An antibody Fv against ferrous iron transport protein A

The starting design was an antibody Fv set against ferrous iron transport protein A from Comamonadaceae, with heavy chain (HC) and light chain (LC) each numbered sequentially. All structures and changes in binding described here were predicted, not measured.

Target: MRIHPEPLTTPSAAESSLSDLDVGVVGVVTRLQMPDAAAERGRVARLLELGFLPGETVRVLARGPAGGEPLAVRVGDATFALRSHEAQHVRVARLGDIHR

Starting design: VH: DVQLQESGPSLVKPSQTLSLTCSVTGDSITNEYWSWIRKFPGNRLEYMGYVTGDGSSLYNPSLKSRISITRDTSKNQYYLDLNSVTTEDTATYYCANMKGDYWGQGTLVTVSA VL: DIVLTQSPATLSVTPGNSVSLSCRASQSVFSLVHWYQQKSHESPRLLIKYGKKTLSGIPSRFSGSGSGTDFTLSINSVETEDFGMYFCQQILNFPRTFGGGTKLEIK

Predicted complex (target, then binder):
């Protein structure tokens, strides 16, 4: 049996919300979480238009007062300000030992 | 240039664990997210899951209780372990990066008594 | 799981003719569909990502279109090297499900 390397502090979740990504941590978009309300589907479409596509690298650069919102988020070569409820639709997995 | 190569047994008995290795050359496995995908007889593809560069994994719920995907960064390899196999697990198994632009050649695993 | 239905299951074509392959999703996946080609005894090859973006090195005769639930892979003037299986995959949500495939074969 191969030895399994020690996972991060939340081993049951290979992905988390972009809104929960710590400042400076690099992640990769894994999927888009669909909103419960049909009226909110436009938020996912907007995020895709901004470039939050599965496979893209993302990073939270800064947060607003008290560690809240807006989040300054880099995706690819672009930077956007997102509210937490917008960012929560972007699911991310942390890029392990890579620091780019 | 990134290359992936599956290795492991081609024949596994029912109730045993199917164990496969994907060897990656041309890049560090910590730079990407790595998947296992299988193709059943009849050309049906199933996405089994992936492991991240930090060692976290996400599995297809249909396999969640039986599957483990792990990695060894010192060997630049990642692994599939599928427990309690049945003949319905007979398939060609592929390793691939999560983006889908690099695939191994595939390895046929037959589950039979 | 998001189900992808590909049609037709088999498409027979004379080289030089053009074809369209259909992929329909059980719910909107926006533009988040990839298309793969798999020839006999080969691994899948990514042709089109995000519905319409052709990868480097893919011949210009291949194109993708559609959004929402209906997607099309078009091959203008099919060449003999194009025969094989074609699969769509949705990447909106996990698991990243595949369609059942379309076999493109010589008529």
């Amino acid at each position: 049996m191969r030895i399994h390397p020690e996972p991060l502090t939340t081993p049951s979740a290979a992905e988390s919300s972009l809104s929960d990504l710590d400042v400076g941590v690099v992640g990769v978009v894994t999927r888009l979480q669909m909103p419960d309300a049909a009226a909110e589907r436009g938020r996912v479409a907007r995020l895709l238009e901004l470039g939050f596509l599965p496979g893209e690298t993302v990073r939270v650069l800064a947060r607003g007062p008290a560690g809240g919102e807006p989040l300054a988020v880099r995706v690819g070569d672009a930077t956007f300000a997102l509210r937490s409820h917008e960012a929560q639709h972007v699911r991310v997995a942390r890029l392990g030992d890579i620091h780019r | 240039d990134v290359q992936l190569q599956e290795s492991g047994p081609s024949l596994v008995k029912p109730s045993q664990t199917l164990s496969l290795t994907c060897s990656v050359t041309g890049d560090s496995i910590t730079n990407e997210y790595w998947s296992w995908i299988r193709k059943f007889p009849g050309n049906r593809l199933e996405y089994m899951g992936y492991v991240t560069g930090d060692g976290s994994s996400l599995y297809n719920p249909s396999l969640k209780s039986r599957i483990s995907i792990t990695r060894d960064t010192s060997k630049n390899q990642y692994y599939l372990d599928l427990n309690s196999v049945t003949t319905e697990d007979t398939a060609t198994y592929y390793c691939a990066n999560m983006k889908g632009d690099y695939w191994g050649q595939g390895t046929l695993v037959t589950v039979s008594a | 799981d998001i189900v992808l239905t590909q049609s037709p299951a088999t498409l027979s074509v004379t080289p030089g003719n053009s074809v369209s392959l259909s992929c329909r999703a059980s719910q909107s996946v926006f533009s988040l569909v990839h298309w793969y080609q798999q020839k006999s005894h080969e691994s899948p090859r990514l042709l089109i990502k995000y519905g319409k973006k052709t990868l480097s090195g893919i011949p210009s005769r291949f194109s993708g279109s559609g959004s929402g639930t209906d997607f099309t892979l078009s091959i203008n003037s099919v060449e003999t090297e194009d025969f094989g299986m074609y699969f769509c995959q949705q990447i909106l949500n996990f698991p990243r499900t595949f369609g059942g495939g379309t076999k493109l074969e010589i008529k």

HC Y33, in CDR-H1, lay against target strand residues V28, A93, R94 and L95 and hydrogen-bonded to the backbone of A93 and R94. HC D54 formed a salt bridge with target R94, as did framework HC D81 with target R2. LC F30, in CDR-L1, covered a hydrophobic patch of target M34, V44, A45 and L48, while LC L32, Y50 and I91 gathered around target P54. From CDR-L3, LC L92 made a backbone hydrogen bond with target L32, and LC N93 hydrogen-bonded to target R31.

The edit LC I91→L was expected to reduce affinity greatly. Isoleucine had rested on target P54, whereas the leucine variant could not be placed reliably. Moving the branch point outward may have spoiled the fit against the proline ring.

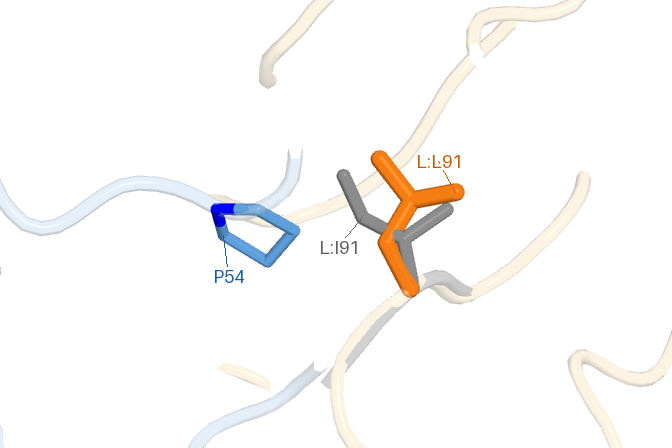
LC I91→L overlaid on the parent pose near target P54, with the old side chain gray, the new one orange and target residues blue. Only one of the repeated predictions is pictured each time, with dashes for its possible hydrogen bonds; the text follows the consensus of the predictions, so the two can differ.

LC N93→Y also brought a large expected drop in affinity. Asparagine had hydrogen-bonded to target R31, but tyrosine gave no dependable pose, perhaps because its ring was too bulky for the site.

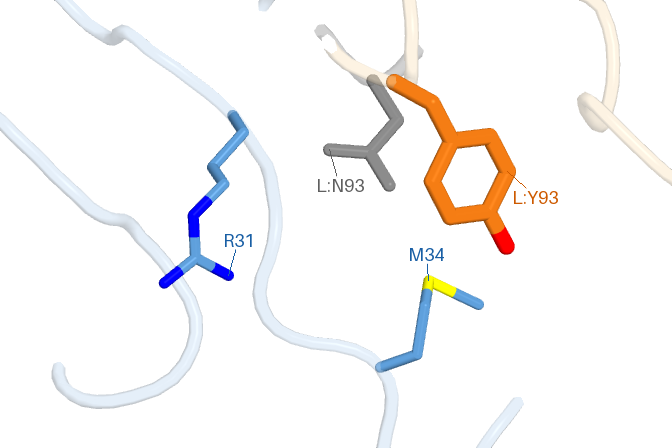
LC N93→Y beside target R31 and M34.

With HC T52→Q, in CDR-H2, affinity was expected to fall sharply. Threonine had only grazed target A14, A93 and R94. The longer glutamine may have crowded them, though its position remained uncertain.

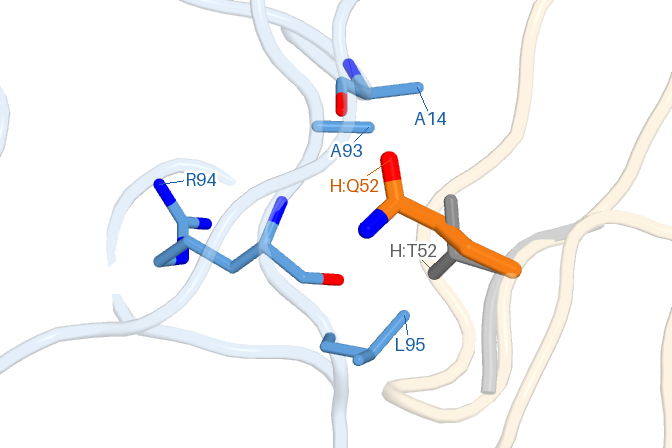
HC T52→Q overlaid on the parent pose near target A14, A93 and R94.

Together, HC N31→S and HC T52→N were expected to reduce affinity. Serine brushed target L95, where asparagine had made no stable contact, and HC N52 touched the same residues as threonine, just as lightly. The pose shifted, however, breaking the hydrogen bonds from HC Y33 to target R94, LC L92 to target L32 and LC N93 to target R31. Neither edit could be blamed individually.

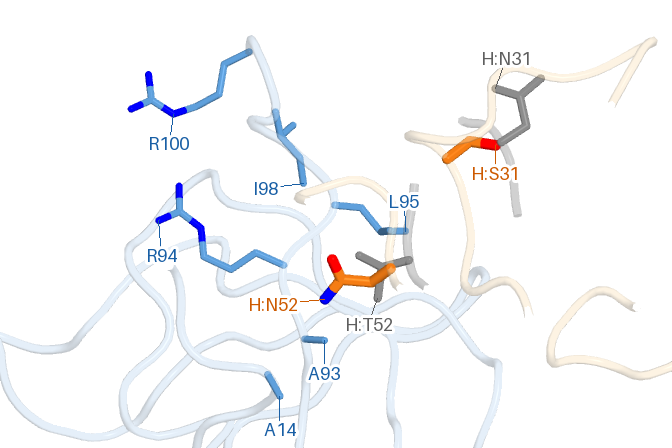
HC N31→S and T52→N near target A14, A93, R94 and L95.

A steep reduction in affinity was expected for LC N93→H. No trustworthy pose replaced the one in which asparagine reached target R31. Like tyrosine, histidine offered a ring and no negative charge, apparently a poor match here.

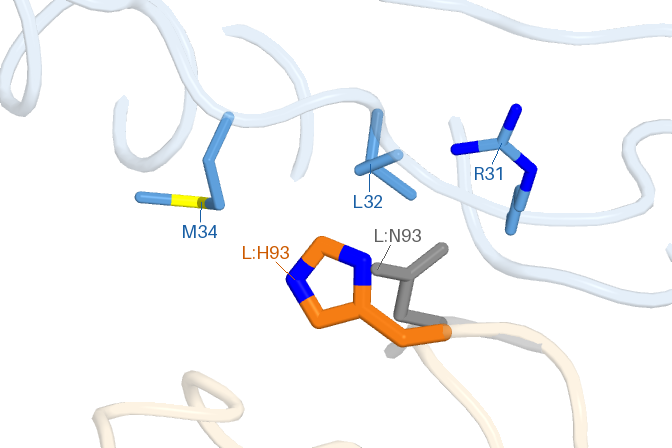
LC N93→H overlaid on the parent pose near target R31, L32 and M34.

LC N93→D was expected to enhance affinity. The hydrogen bond to target R31 became a salt bridge, as aspartate kept the size of asparagine and added a charge complementary to arginine. This seemed to outweigh lost packing of HC Y79 on target R2 and LC L92 on target M34. The variant became the parent sequence.

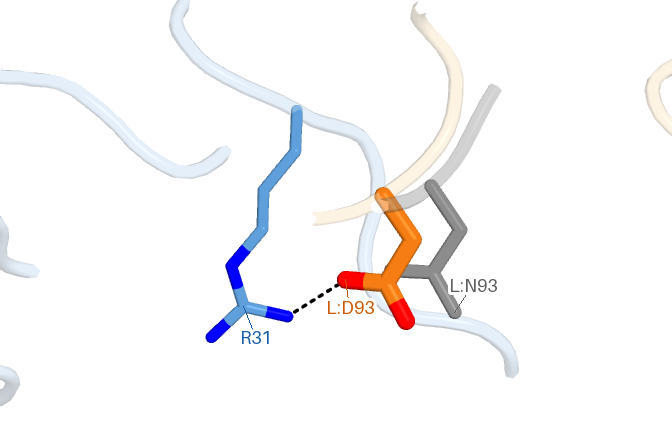
LC N93→D beside target R31.

Combining HC K99→N, in CDR-H3, with LC L32→Y was expected to reduce affinity severely. The lysine had skimmed target G55, and the leucine had nestled against target L48 and P54. Tyrosine may have overfilled that space, but the pose was unreliable and the edits were not tested separately.

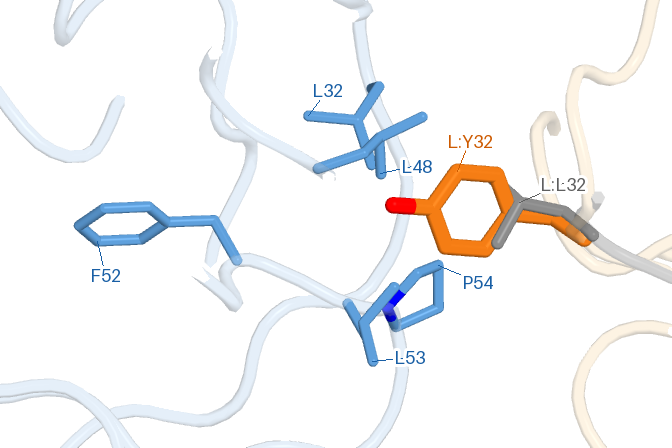
LC L32→Y overlaid on the parent pose near target L48, L53 and P54.

The pair HC Y59→G and LC I91→V was expected to enhance affinity. Valine, branched like isoleucine but shorter, stayed on target P54, while neither residue at HC 59 held a lasting target contact. Elsewhere, HC Y79 regained target R2 and the backbone of HC L20 hydrogen-bonded to it, although HC Y33 stopped packing on target R94 and LC R96 lost a hydrogen bond to the backbone of target T30. Both edits entered the parent sequence.

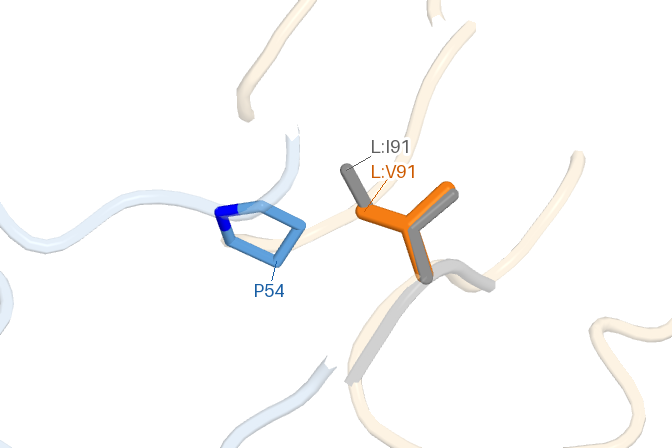
LC I91→V beside target P54.

For LC F30→I, the expected reduction in affinity was large. Isoleucine still met target M34, V44 and L48 but no longer reached A45. The broad phenyl ring probably covered this largely helical patch better than a compact branched chain could.

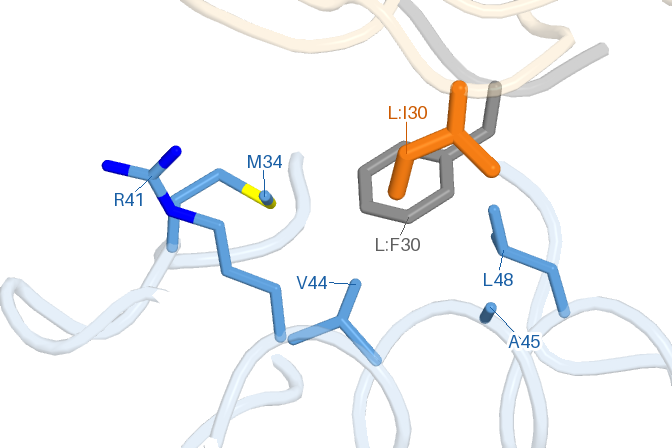
LC F30→I among target M34, V44, A45 and L48.

The reversal LC V91→I was expected to leave affinity essentially unchanged. Both side chains sat on target P54, and the parent sequence kept valine. This suggested that the earlier gain came mainly from HC Y59→G, by an indirect route that the contacts did not explain.

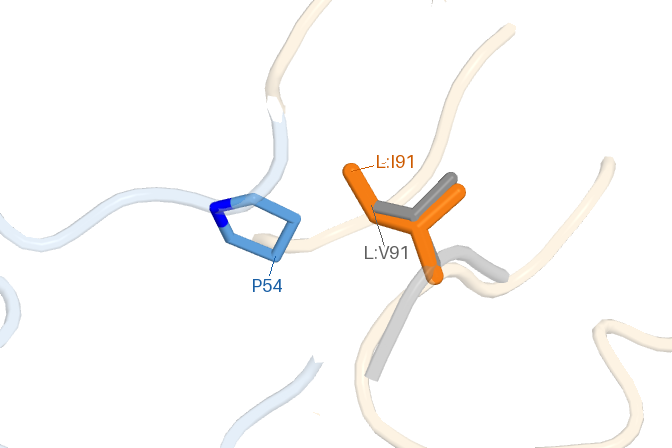
LC V91→I beside target P54.

HC G59→Y with LC L92→W was expected to reduce affinity substantially. In the parent pose, leucine touched target M34 and made the backbone hydrogen bond to target L32. Tryptophan spread across target L32, M34 and V44 but lost that bond. The restored tyrosine had no persistent target contact, though HC Y33 regained packing on target R94. Either edit could have caused the decline.

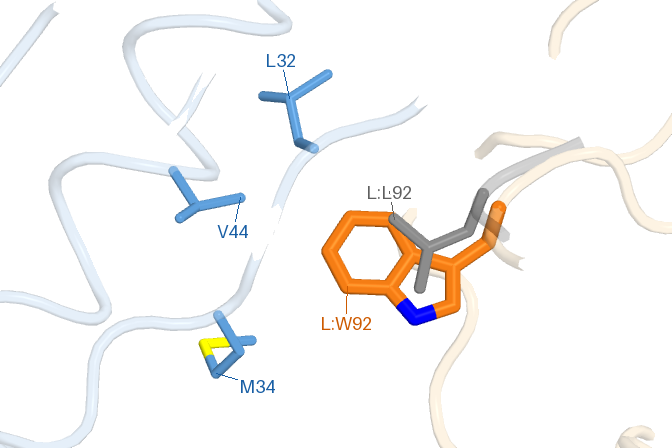
LC L92→W against target L32, M34 and V44.

Affinity was expected to drop steeply with HC Y33→K. Tyrosine had lain across target V28, A93 and L95 while hydrogen-bonding to the backbone, and lysine yielded no credible pose. A flexible, positive side chain probably suited neither this nonpolar surface nor the neighbouring target R94.

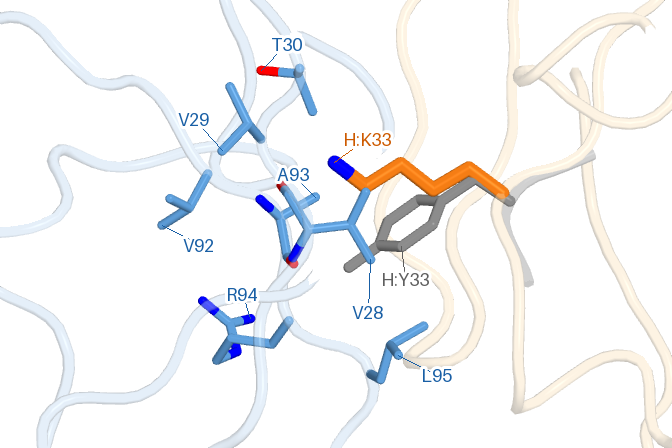
HC Y33→K overlaid on the parent pose near target V28, A93, R94 and L95.

The variant with LC F30→W and LC L92→I was expected to reduce affinity markedly. Both original residues had touched target M34, with phenylalanine also covering V44, A45 and L48, but the new complex could not be modelled with confidence. A larger ring or branching close to the backbone may have disturbed this shared surface.

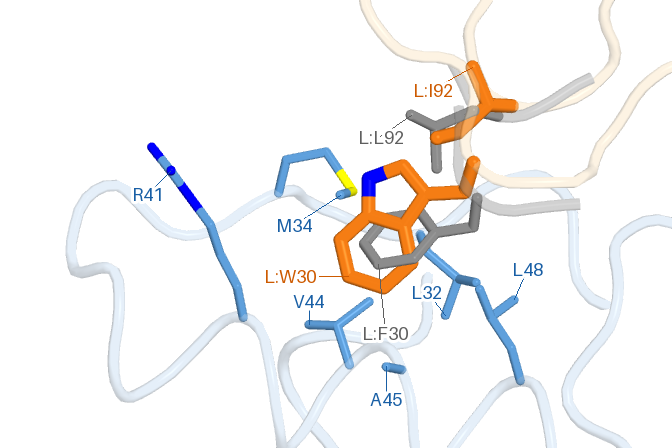
LC F30→W and L92→I near target L32, M34, V44, A45 and L48.

Pairing LC V91→F with LC L92→W was expected to reduce affinity. Phenylalanine kept contact with target P54, and tryptophan again traded the backbone bond to target L32 for wider packing. The salt bridge between LC D93 and target R31 also disappeared, while HC D81 gained a hydrogen bond to target H4. The added bulk may have displaced CDR-L3, though tryptophan was never tested alone.

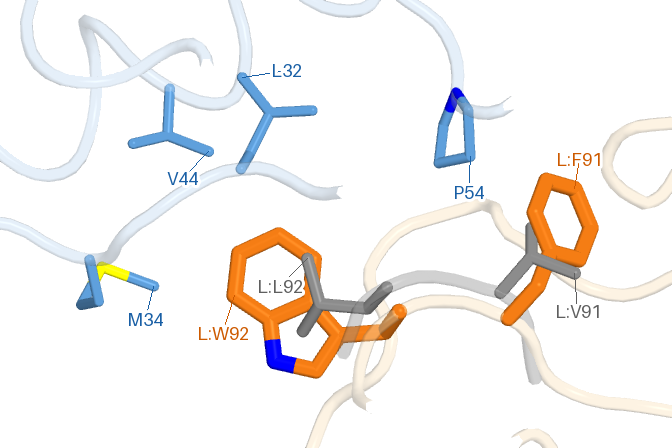
LC V91→F and L92→W near target L32, M34, V44 and P54.

HC Y33→F was expected to enhance affinity. Removing the hydroxyl cost the hydrogen bonds to the backbone of target A93 and R94, but the ring kept V28, A93 and L95 and added packing on T30 and R94. HC T52 now pressed on target A93, and HC G53 made a backbone hydrogen bond with target R94. The plain ring apparently let the neighbouring CDR-H2 settle closer, and the edit was kept.

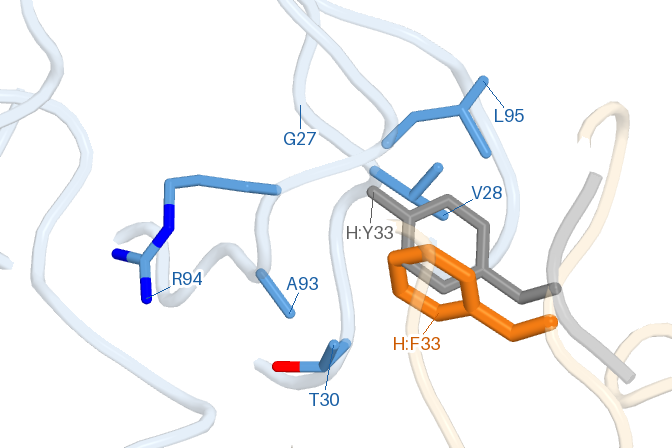
HC Y33→F among target V28, T30, A93, R94 and L95.

This variant was the best overall. It carried HC Y33→F, HC Y59→G, LC I91→V and LC N93→D, had a confidently modelled interface, and was expected to have much higher affinity than the starting design.

Final design: VH: DVQLQESGPSLVKPSQTLSLTCSVTGDSITNEFWSWIRKFPGNRLEYMGYVTGDGSSLGNPSLKSRISITRDTSKNQYYLDLNSVTTEDTATYYCANMKGDYWGQGTLVTVSA VL: DIVLTQSPATLSVTPGNSVSLSCRASQSVFSLVHWYQQKSHESPRLLIKYGKKTLSGIPSRFSGSGSGTDFTLSINSVETEDFGMYFCQQVLDFPRTFGGGTKLEIK

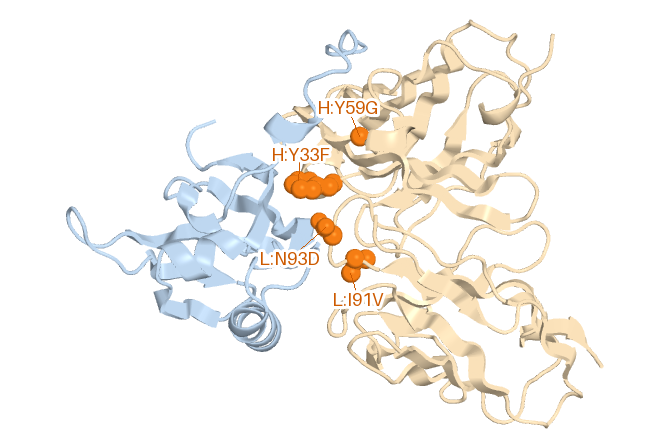
The final complex, with the target pale blue, the binder pale orange and side chains differing from the start as orange spheres.

For this target, the predictions favored phenylalanine at HC 33, over the strand surface from target V28 and T30 to A93, R94 and L95, and at LC 30, over target M34, V44, A45 and L48. They favored a short acidic residue at LC 93 opposite target R31, and valine or isoleucine at LC 91 against target P54. The best design also kept leucine at LC 32 beside target L48 and P54, leucine at LC 92 with its backbone bond to target L32, and a small threonine at HC 52. Glycine appeared preferable at HC 59, for unclear reasons.

The predictions disfavored lysine at HC 33, glutamine at HC 52, isoleucine at LC 30, leucine at LC 91 and rings at LC 93. Larger aromatics at LC 30, 32, 91 and 92 also fared poorly, although only in paired edits. Overall, they favored closely fitting hydrophobic side chains, a charge matched to target R31 and intact backbone pairing over added bulk.